# Nanobody mutations at the interface with a bacterial cupin

The target was a bacterial Cupin type-2 domain-containing protein, whose sequence here may cover only one domain.

Target sequence: MDPKHGNLFADVPVGAPDEIFQPLLERKGLKIERIISNGQASPPGFWYDSPQDEWVMVVSGSAGIECEGDTAPRVMRPGDWLHVPAHCRHRVAWTDGGEPTVWLAVHCDAA

Starting nanobody, numbered sequentially along the chain: QVQLVESGGGLVQAGGSLRLSCAASGSTSSIQVEGWYRQAPGKQRELVAAILKGDLPGYADSVKGRFTLSRDNAKNTVYLQMNSLKPEDTAVYYCNVEGYEGYWGQGTQVTVSS

Predicted structure:
């Protein structure tokens, strides 16, 4: 198999009506993906709950991620990352309204 | 390309139940998020329930405890079981999948009479 390569900033749609989820590497127990948001956010009361750990970074743009128990969303700017342990409920409170937010996310089985 | 076929909508009395189905065909291996949205007359389209591949389903507050999202992996079909229906659940319900691209069904009408 030949090596694969790419650039997280290539082919980033501006103003797409839906979030874009693009797996970059996927195998049993592991997924690495690029996510692109254009202002989309979780509706009030909606929480993600995954059996896997998630490590997520904002590569460009900005976002607020709220983990259950937080008093306010955690602001994520380019280079900021967050480890969300398995079953830690979380939501995207907001994403940048003026430019795309590009995320790099790693999902892996819990220990 | 992904094609979505919705079914199961209709007219029901308050307190009743409906089960919506969304069958996906085509390039389904690219799907990462599946869910249901709804749009009532004069309102914005809103998320009802969704599931990220490998996650537990998530629900909007207005439907928690009444609606259940489930998936049949063999049939590439997502179901929305709607119980204890209320007149405010009246809307066009849309199946949505997201991944490399977003795809939407044509919508199915759910009308809940008082």
């Amino acid at each position: 198999m030949d090596p694969k390569h790419g650039n997280l900033f290539a082919d980033v749609p501006v103003g797409a009506p839906d979030e874009i989820f693009q797996p970059l590497l996927e195998r049993k127990g592991l997924k690495i993906e690029r996510i692109i948001s254009n202002g989309q956010a979780s509706p009030p009361g909606f929480w993600y709950d995954s059996p896997q750990d998630e490590w997520v970074m904002v590569v460009s743009g900005s976002a607020g991620i709220e983990c259950e128990g937080d008093t306010a969303p955690r602001v994520m700017r380019p280079g900021d990352w967050l480890h969300v342990p398995a079953h830690c409920r979380h939501r995207v409170a907001w994403t940048d309204g003026g430019e795309p937010t590009v995320w790099l996310a790693v999902h892996c089985d819990a220990a | 390309q992904v094609q979505l076929v919705e079914s199961g909508g209709g007219l029901v009395q308050a307190g009743g139940s409906l089960r919506l189905s969304c069958a996906a065909s085509g390039s389904t291996s690219s799907i990462q998020v599946e869910g249901w949205y709804r749009q009532a007359p004069g309102k914005q389209r809103e998320l009802v329930a969704a599931i990220l591949k490998g996650d537990l389903p998530g629900y909007a507050d207005s439907v928690k405890g009444r609606f259940t999202l489930s998936r049949d992996n063999a049939k590439n079909t997502v179901y929305l079981q709607m119980n204890s229906l209320k007149p405010e659940d009246t809307a066009v319900y849309y199946c949505n999948v997201e991944g490399y691209e977003g795809y939407w069904g044509q919508g199915t009408q759910v009308t809940v009479s008082s």

All structures, and every gain, loss or neutral effect described here, were computed rather than measured.

## The CDR2 loop and the CDR3 backbone

Each variant was compared with the template, meaning the best design up to that point, initially the starting nanobody. The first mutation, D55Y, replaced a CDR2 aspartate that lay against target S50 and hydrogen-bonded to it. Predicted target engagement was reduced relative to the template, which was retained. The variant could not be placed reliably on the target, so its contacts offered no explanation.

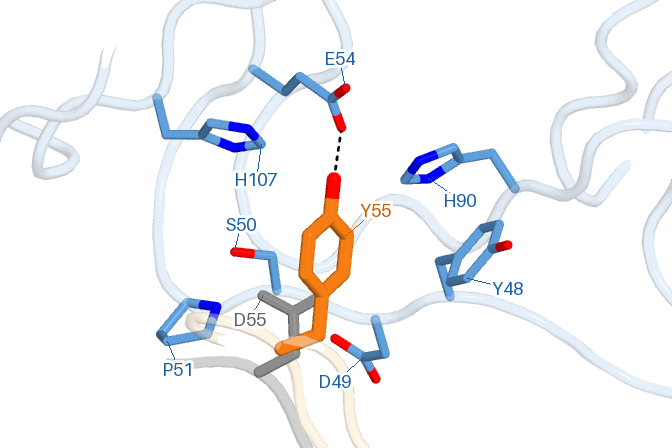
D55Y near target Y48, D49, S50, E54 and H107, with the old side chain in gray, the new one in orange and target residues in blue. The close-ups each come from a single predicted structure, whose polar contacts are dashed; some don't hold up in repeat predictions, and the text doesn't count them.

L56M altered the next CDR2 residue, a leucine that rested on target D49 and shared a backbone-to-backbone hydrogen bond with it. As a variant of the template, L56M was predicted to be a weaker binder and was set aside. No dependable binding geometry emerged. Methionine can form the same backbone bond, so the compact, branched leucine may have been better at holding this stretch in place.

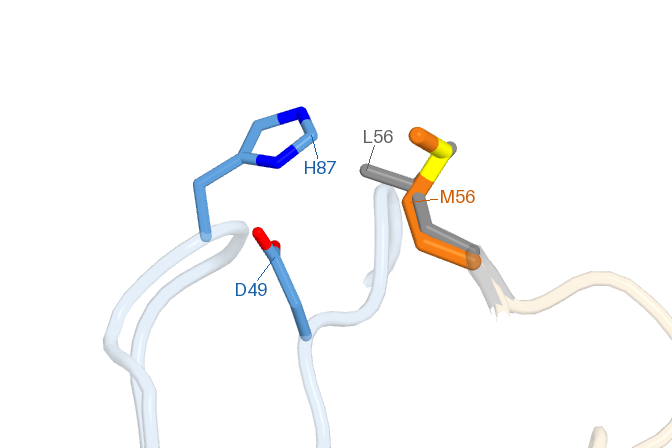
L56M with target D49 and H87.

G99L added a side chain to a CDR3 glycine whose backbone hydrogen-bonded to that of target F21. With this mutation, interaction with the target was predicted to be disfavoured, and glycine was kept. The modelled complex was uncertain. A close approach between two backbones may leave little room for leucine, or may require a conformation that glycine adopts more easily.

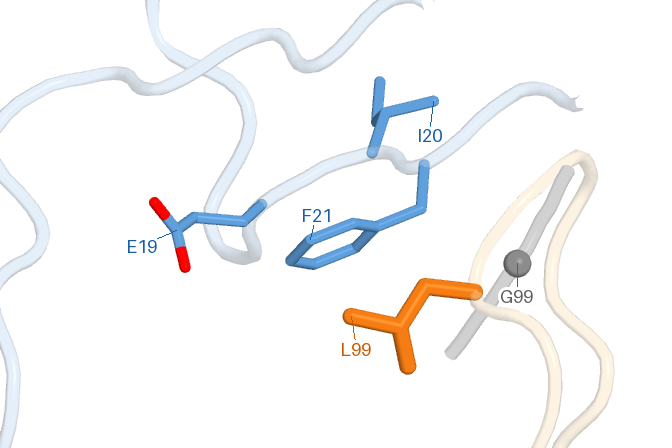
G99L with target E19, I20 and F21.

D55N exchanged the aspartate bonded to target S50 for its neutral amide counterpart. The computed effect on target engagement was a reduction, and the template stood. Again the binder had no well-defined position. Asparagine has nearly the same shape and can also form hydrogen bonds, which suggested that charge or the exact bonding pattern mattered in this setting.

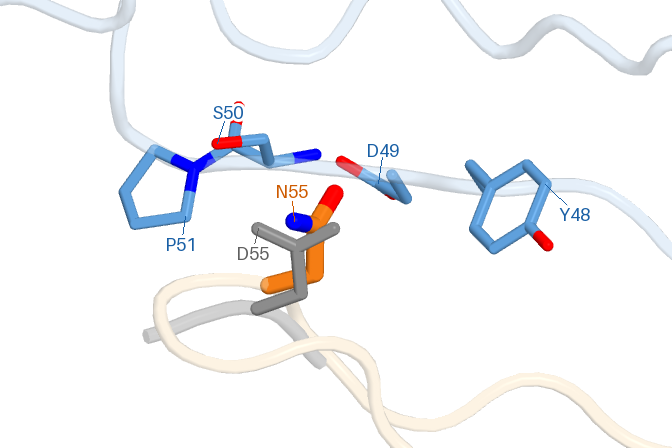
D55N with target Y48, D49, S50 and P51.

## The surfaces around target F21 and S50

V33F enlarged a CDR1 valine that was in contact with target F21. This variant was predicted to be a much stronger binder and became the template. F33 kept the contact with F21, and binder D55 now also lay against target D49. The phenyl ring probably covered more of the aromatic surface than valine could, and may have helped to seat CDR2 as well.

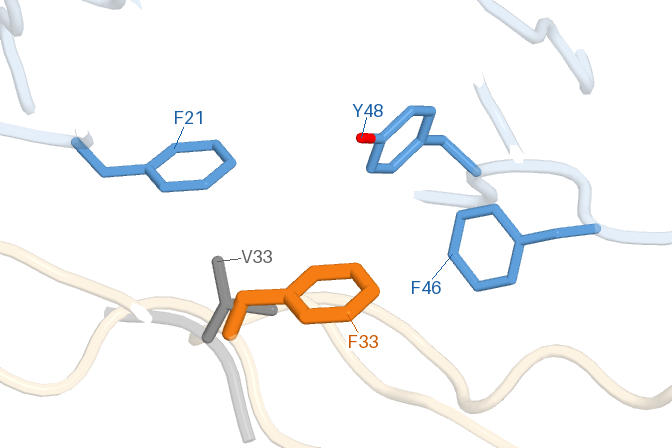
V33F with target F21, F46 and Y48.

D55S and E98M were introduced together. Binder D55 had touched target D49 and S50, with a hydrogen bond to the latter, while E98 in CDR3 had contacted target D18 and F21, close to the like charges of D18 and E19. Under this double variant, the modelled interaction was disfavoured, and neither mutation was kept. S55 still touched S50 but lacked the hydrogen bond and the D49 contact. M98 preserved the packing without the charge repulsion. The losses in CDR2 may have outweighed that relief, although the two effects were not separated.

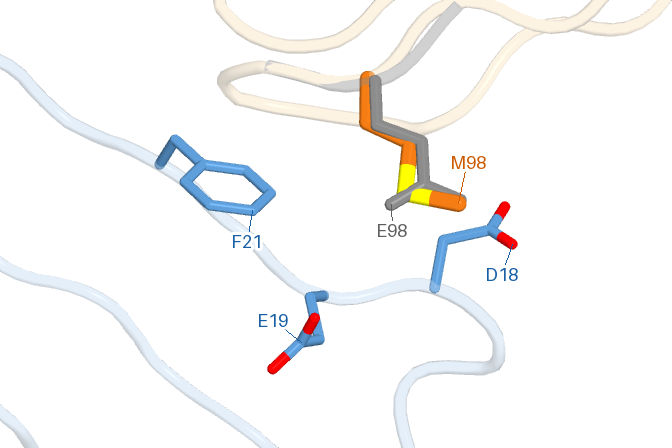
E98M, one of the paired mutations, with target D18, E19 and F21.

D55Y was next tested on the F33 template, again replacing the aspartate that engaged target D49 and S50. Predicted engagement fell relative to the template, so D55 remained. This time the tyrosine could be located: it lay against target Y48, S50 and H107 and hydrogen-bonded to E54, giving up the S50 hydrogen bond and the D49 contact. Reaching more target residues did not in itself make a better design.

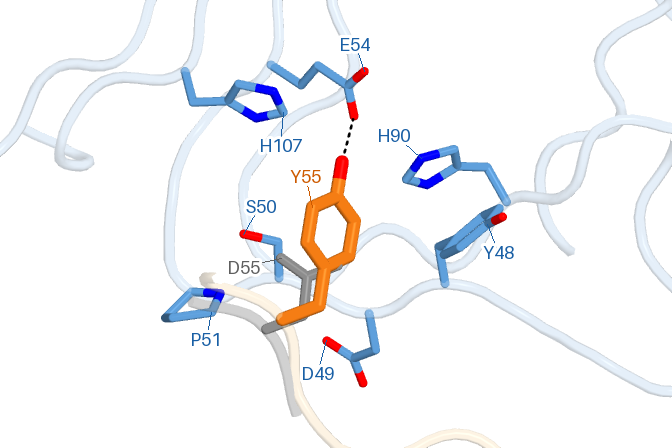
D55Y on the F33 template, with target Y48, D49, S50, E54 and H107.

## The F21 contact and the interface rim

F33H was combined with G102Y. Binder F33 had rested on target F21, whereas G102 in CDR3 only grazed target D18. The pair was predicted to give a much weaker binder and was discarded. No trustworthy complex was obtained. A smaller, more polar ring might suit F21 less well, and a bulky residue might disturb CDR3, but neither mutation could be blamed individually.

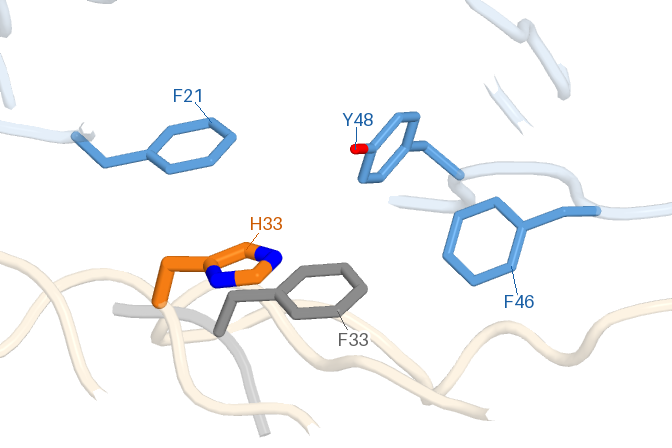
F33H, made alongside G102Y, with target F21, F46 and Y48.

G102L changed only the glycine at the edge of target D18. Interaction with the target was computed to be strongly disfavoured, leaving the template as it was. L102 found no consistent partner on the target, while binder E98 lost its contact with target F21 and no longer lay near E19. The cost therefore seemed indirect, with a large hydrophobic side chain shifting CDR3 and supplying no contact in return.

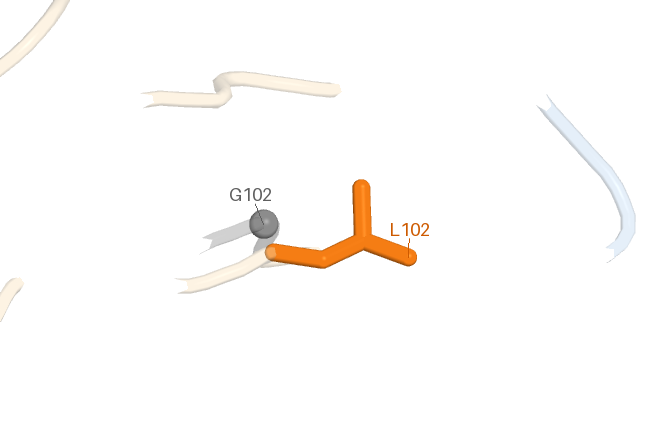
G102L, with the old binder superposed on the new pose and no target residue near enough to be drawn.

Y59N replaced a CDR2 tyrosine that had only marginal contact with target G45. Predicted engagement dropped sharply, and tyrosine was retained. The variant's placement was unresolved, and so slight a contact did not account for so large a loss. The ring may instead have supported the nanobody's own structure near the binding surface.

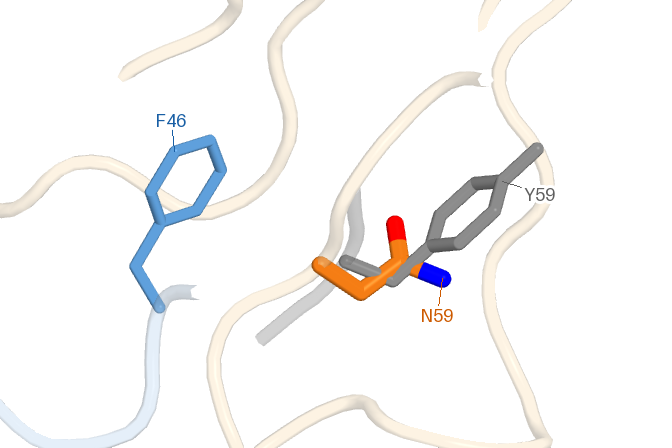
Y59N with target F46.

## Charged residues around target F21 and Y48

E98K reversed the charge of the CDR3 glutamate that touched target D18 and F21 and sat near the carboxylates of D18 and E19. This variant was predicted to be a stronger binder and was adopted as the template. K98 kept both packing contacts and formed a salt bridge with D18, while framework residue W104 also came into contact with D18. Lysine probably suited the site because its aliphatic stem could lie on F21 while its amine turned a repulsion into an attraction.

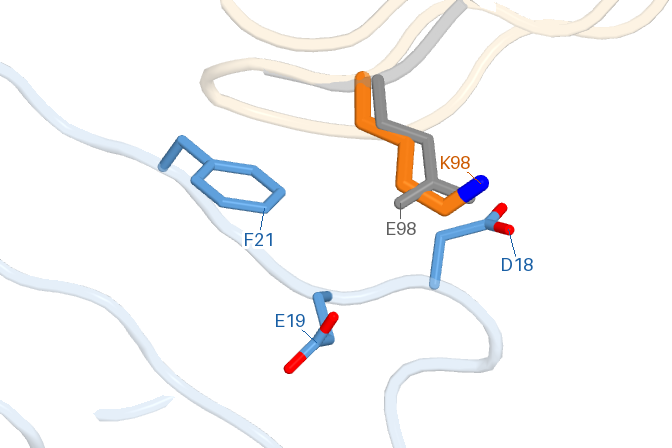
E98K with target D18, E19 and F21.

L52R and D55Y were then made together in CDR2. Binder L52 had lain against target F21 and Y48, and D55 had contacted target D49 and hydrogen-bonded to S50. Under this variant, interaction was predicted to be favoured, and both mutations were carried forward. R52 preserved the leucine's contacts and added a salt bridge to target E33, despite the nearby positive charge of target K31. Y55 contacted target Y48, D49, S50 and H107 and hydrogen-bonded to E54.

D55Y alone had fared worse on two earlier templates, so arginine may have supplied the gain or allowed the tyrosine to fit better. However, L52R was never tested alone, and this template also carried K98, so the credit belonged to the pair in this background.

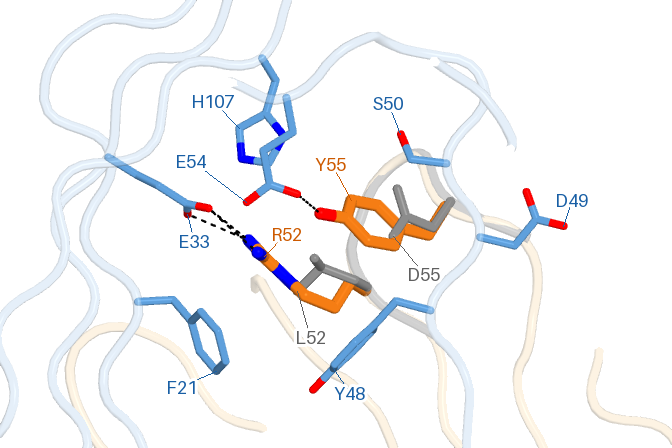
L52R and D55Y with target F21, E33, Y48, D49, S50, E54 and H107.

## Contacts near target Q22, K31, E54 and D18

Y100Q replaced a CDR3 tyrosine that rested on target Q22. Predicted engagement was comparable to that of the template, which was kept. Q100 maintained the contact and added a hydrogen bond to Q22. The new bond may simply have offset the lost ring surface, suggesting that an aromatic residue was not essential here.

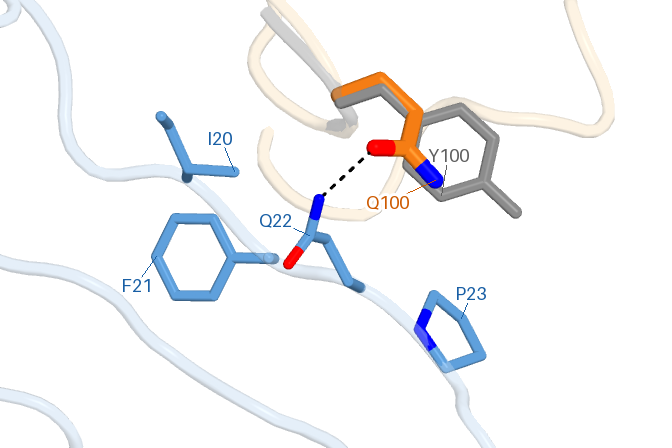
Y100Q with target I20, F21, Q22 and P23.

Q32F altered a CDR1 glutamine that lay across target F21 and P23 and hydrogen-bonded to target K31. The variant was predicted to be a far weaker binder and was not retained. Its position on the target could not be established. Phenylalanine cannot replace the amide's hydrogen bond to lysine, and its rigid ring may also have crowded the site, in contrast to its fit at the adjacent binder position 33.

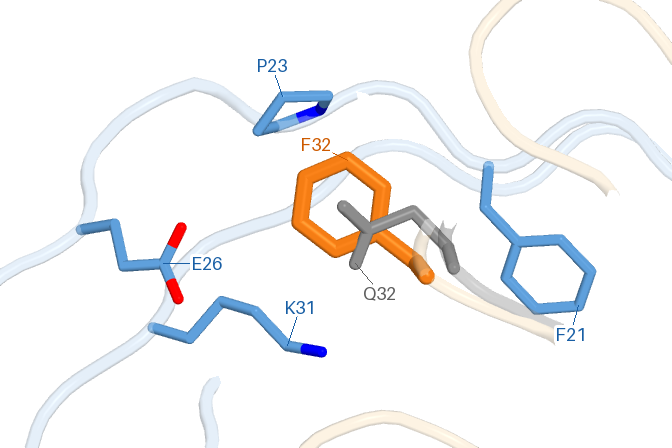
Q32F with target F21, P23, E26 and K31.

Y55K removed the tyrosine that spanned target Y48, D49, S50 and H107 and hydrogen-bonded to E54. The modelled interaction was disfavoured, and Y55 stayed. K55 formed a salt bridge with E54 and still touched Y48 and S50, but lost D49 and H107. In this template, the broad ring with its polar tip appeared to be worth more than a charge pair.

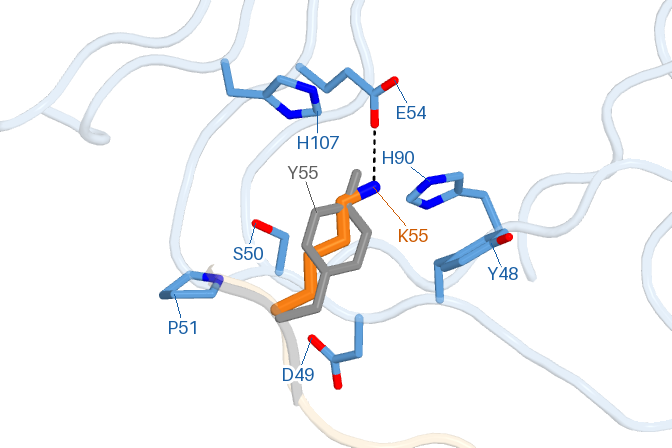
Y55K with target Y48, D49, S50, E54 and H107.

G54F and G102S replaced two binder glycines, G54 having skimmed target S50 and P51, and G102 target D18. Their combined effect on predicted engagement was about neutral, and the template was unchanged. F54 made only glancing contact with target E26, K31 and P51. S102 touched and hydrogen-bonded to D18, but binder K98 lost its salt bridge to that residue. One polar interaction may have been traded for another, although the individual effects were unresolved.

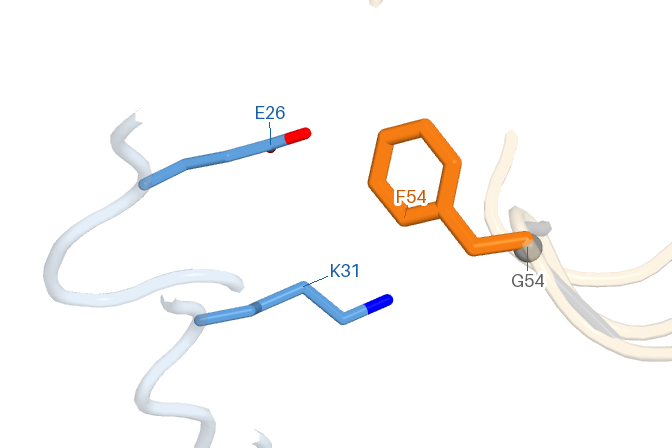
G54F, made alongside G102S, with target E26 and K31.

## The complete interface

The best design carried V33F, L52R, D55Y and E98K. It was predicted to bind far better than the starting nanobody, and its interface was modelled with confidence.

Final sequence: QVQLVESGGGLVQAGGSLRLSCAASGSTSSIQFEGWYRQAPGKQRELVAAIRKGYLPGYADSVKGRFTLSRDNAKNTVYLQMNSLKPEDTAVYYCNVKGYEGYWGQGTQVTVSS

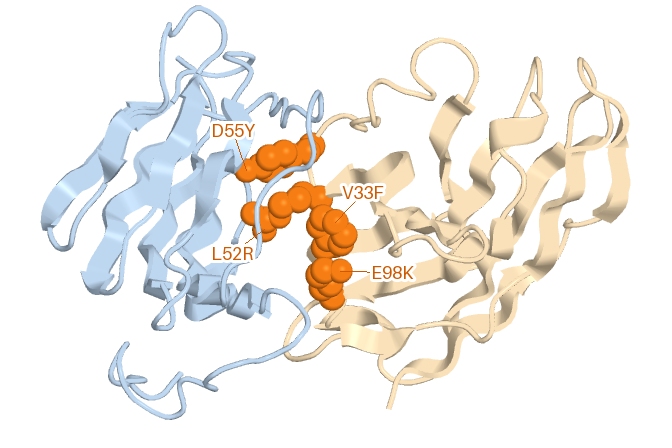
The whole final complex, with the target in pale blue, the binder in pale orange and side chains that differ from the start as orange spheres.

The predictions favoured a binder that surrounded target F21. This called for a hydrophobic aromatic ring at binder position 33, a glutamine at 32 that also bonded to target K31, and a glycine at 99 for backbone pairing. Long basic side chains suited the edges of this patch: binder K98 and R52 both lay on F21 while reaching target D18 and E33, respectively. Binder K53 paired with target E26, and W104 added a hydrogen bond to D18.

Along the target loop from P43 to S50, the predictions favoured keeping binder L56, with its backbone bond to D49. Tyrosine at binder position 55, reaching target E54 and H107, was favoured only in the design that also held R52 and K98. Binder L47 and A50 covered target F46, and D61 and K64 met target G45, though these positions were not varied. Binder position 100 accepted either tyrosine or glutamine.

The predictions argued against an acidic residue at binder position 98, bulky hydrophobic residues at 32, 99 or 102, and replacing Y59 with a small polar residue. A new hydrogen bond or salt bridge brought no predicted gain when existing contacts were given up along with it.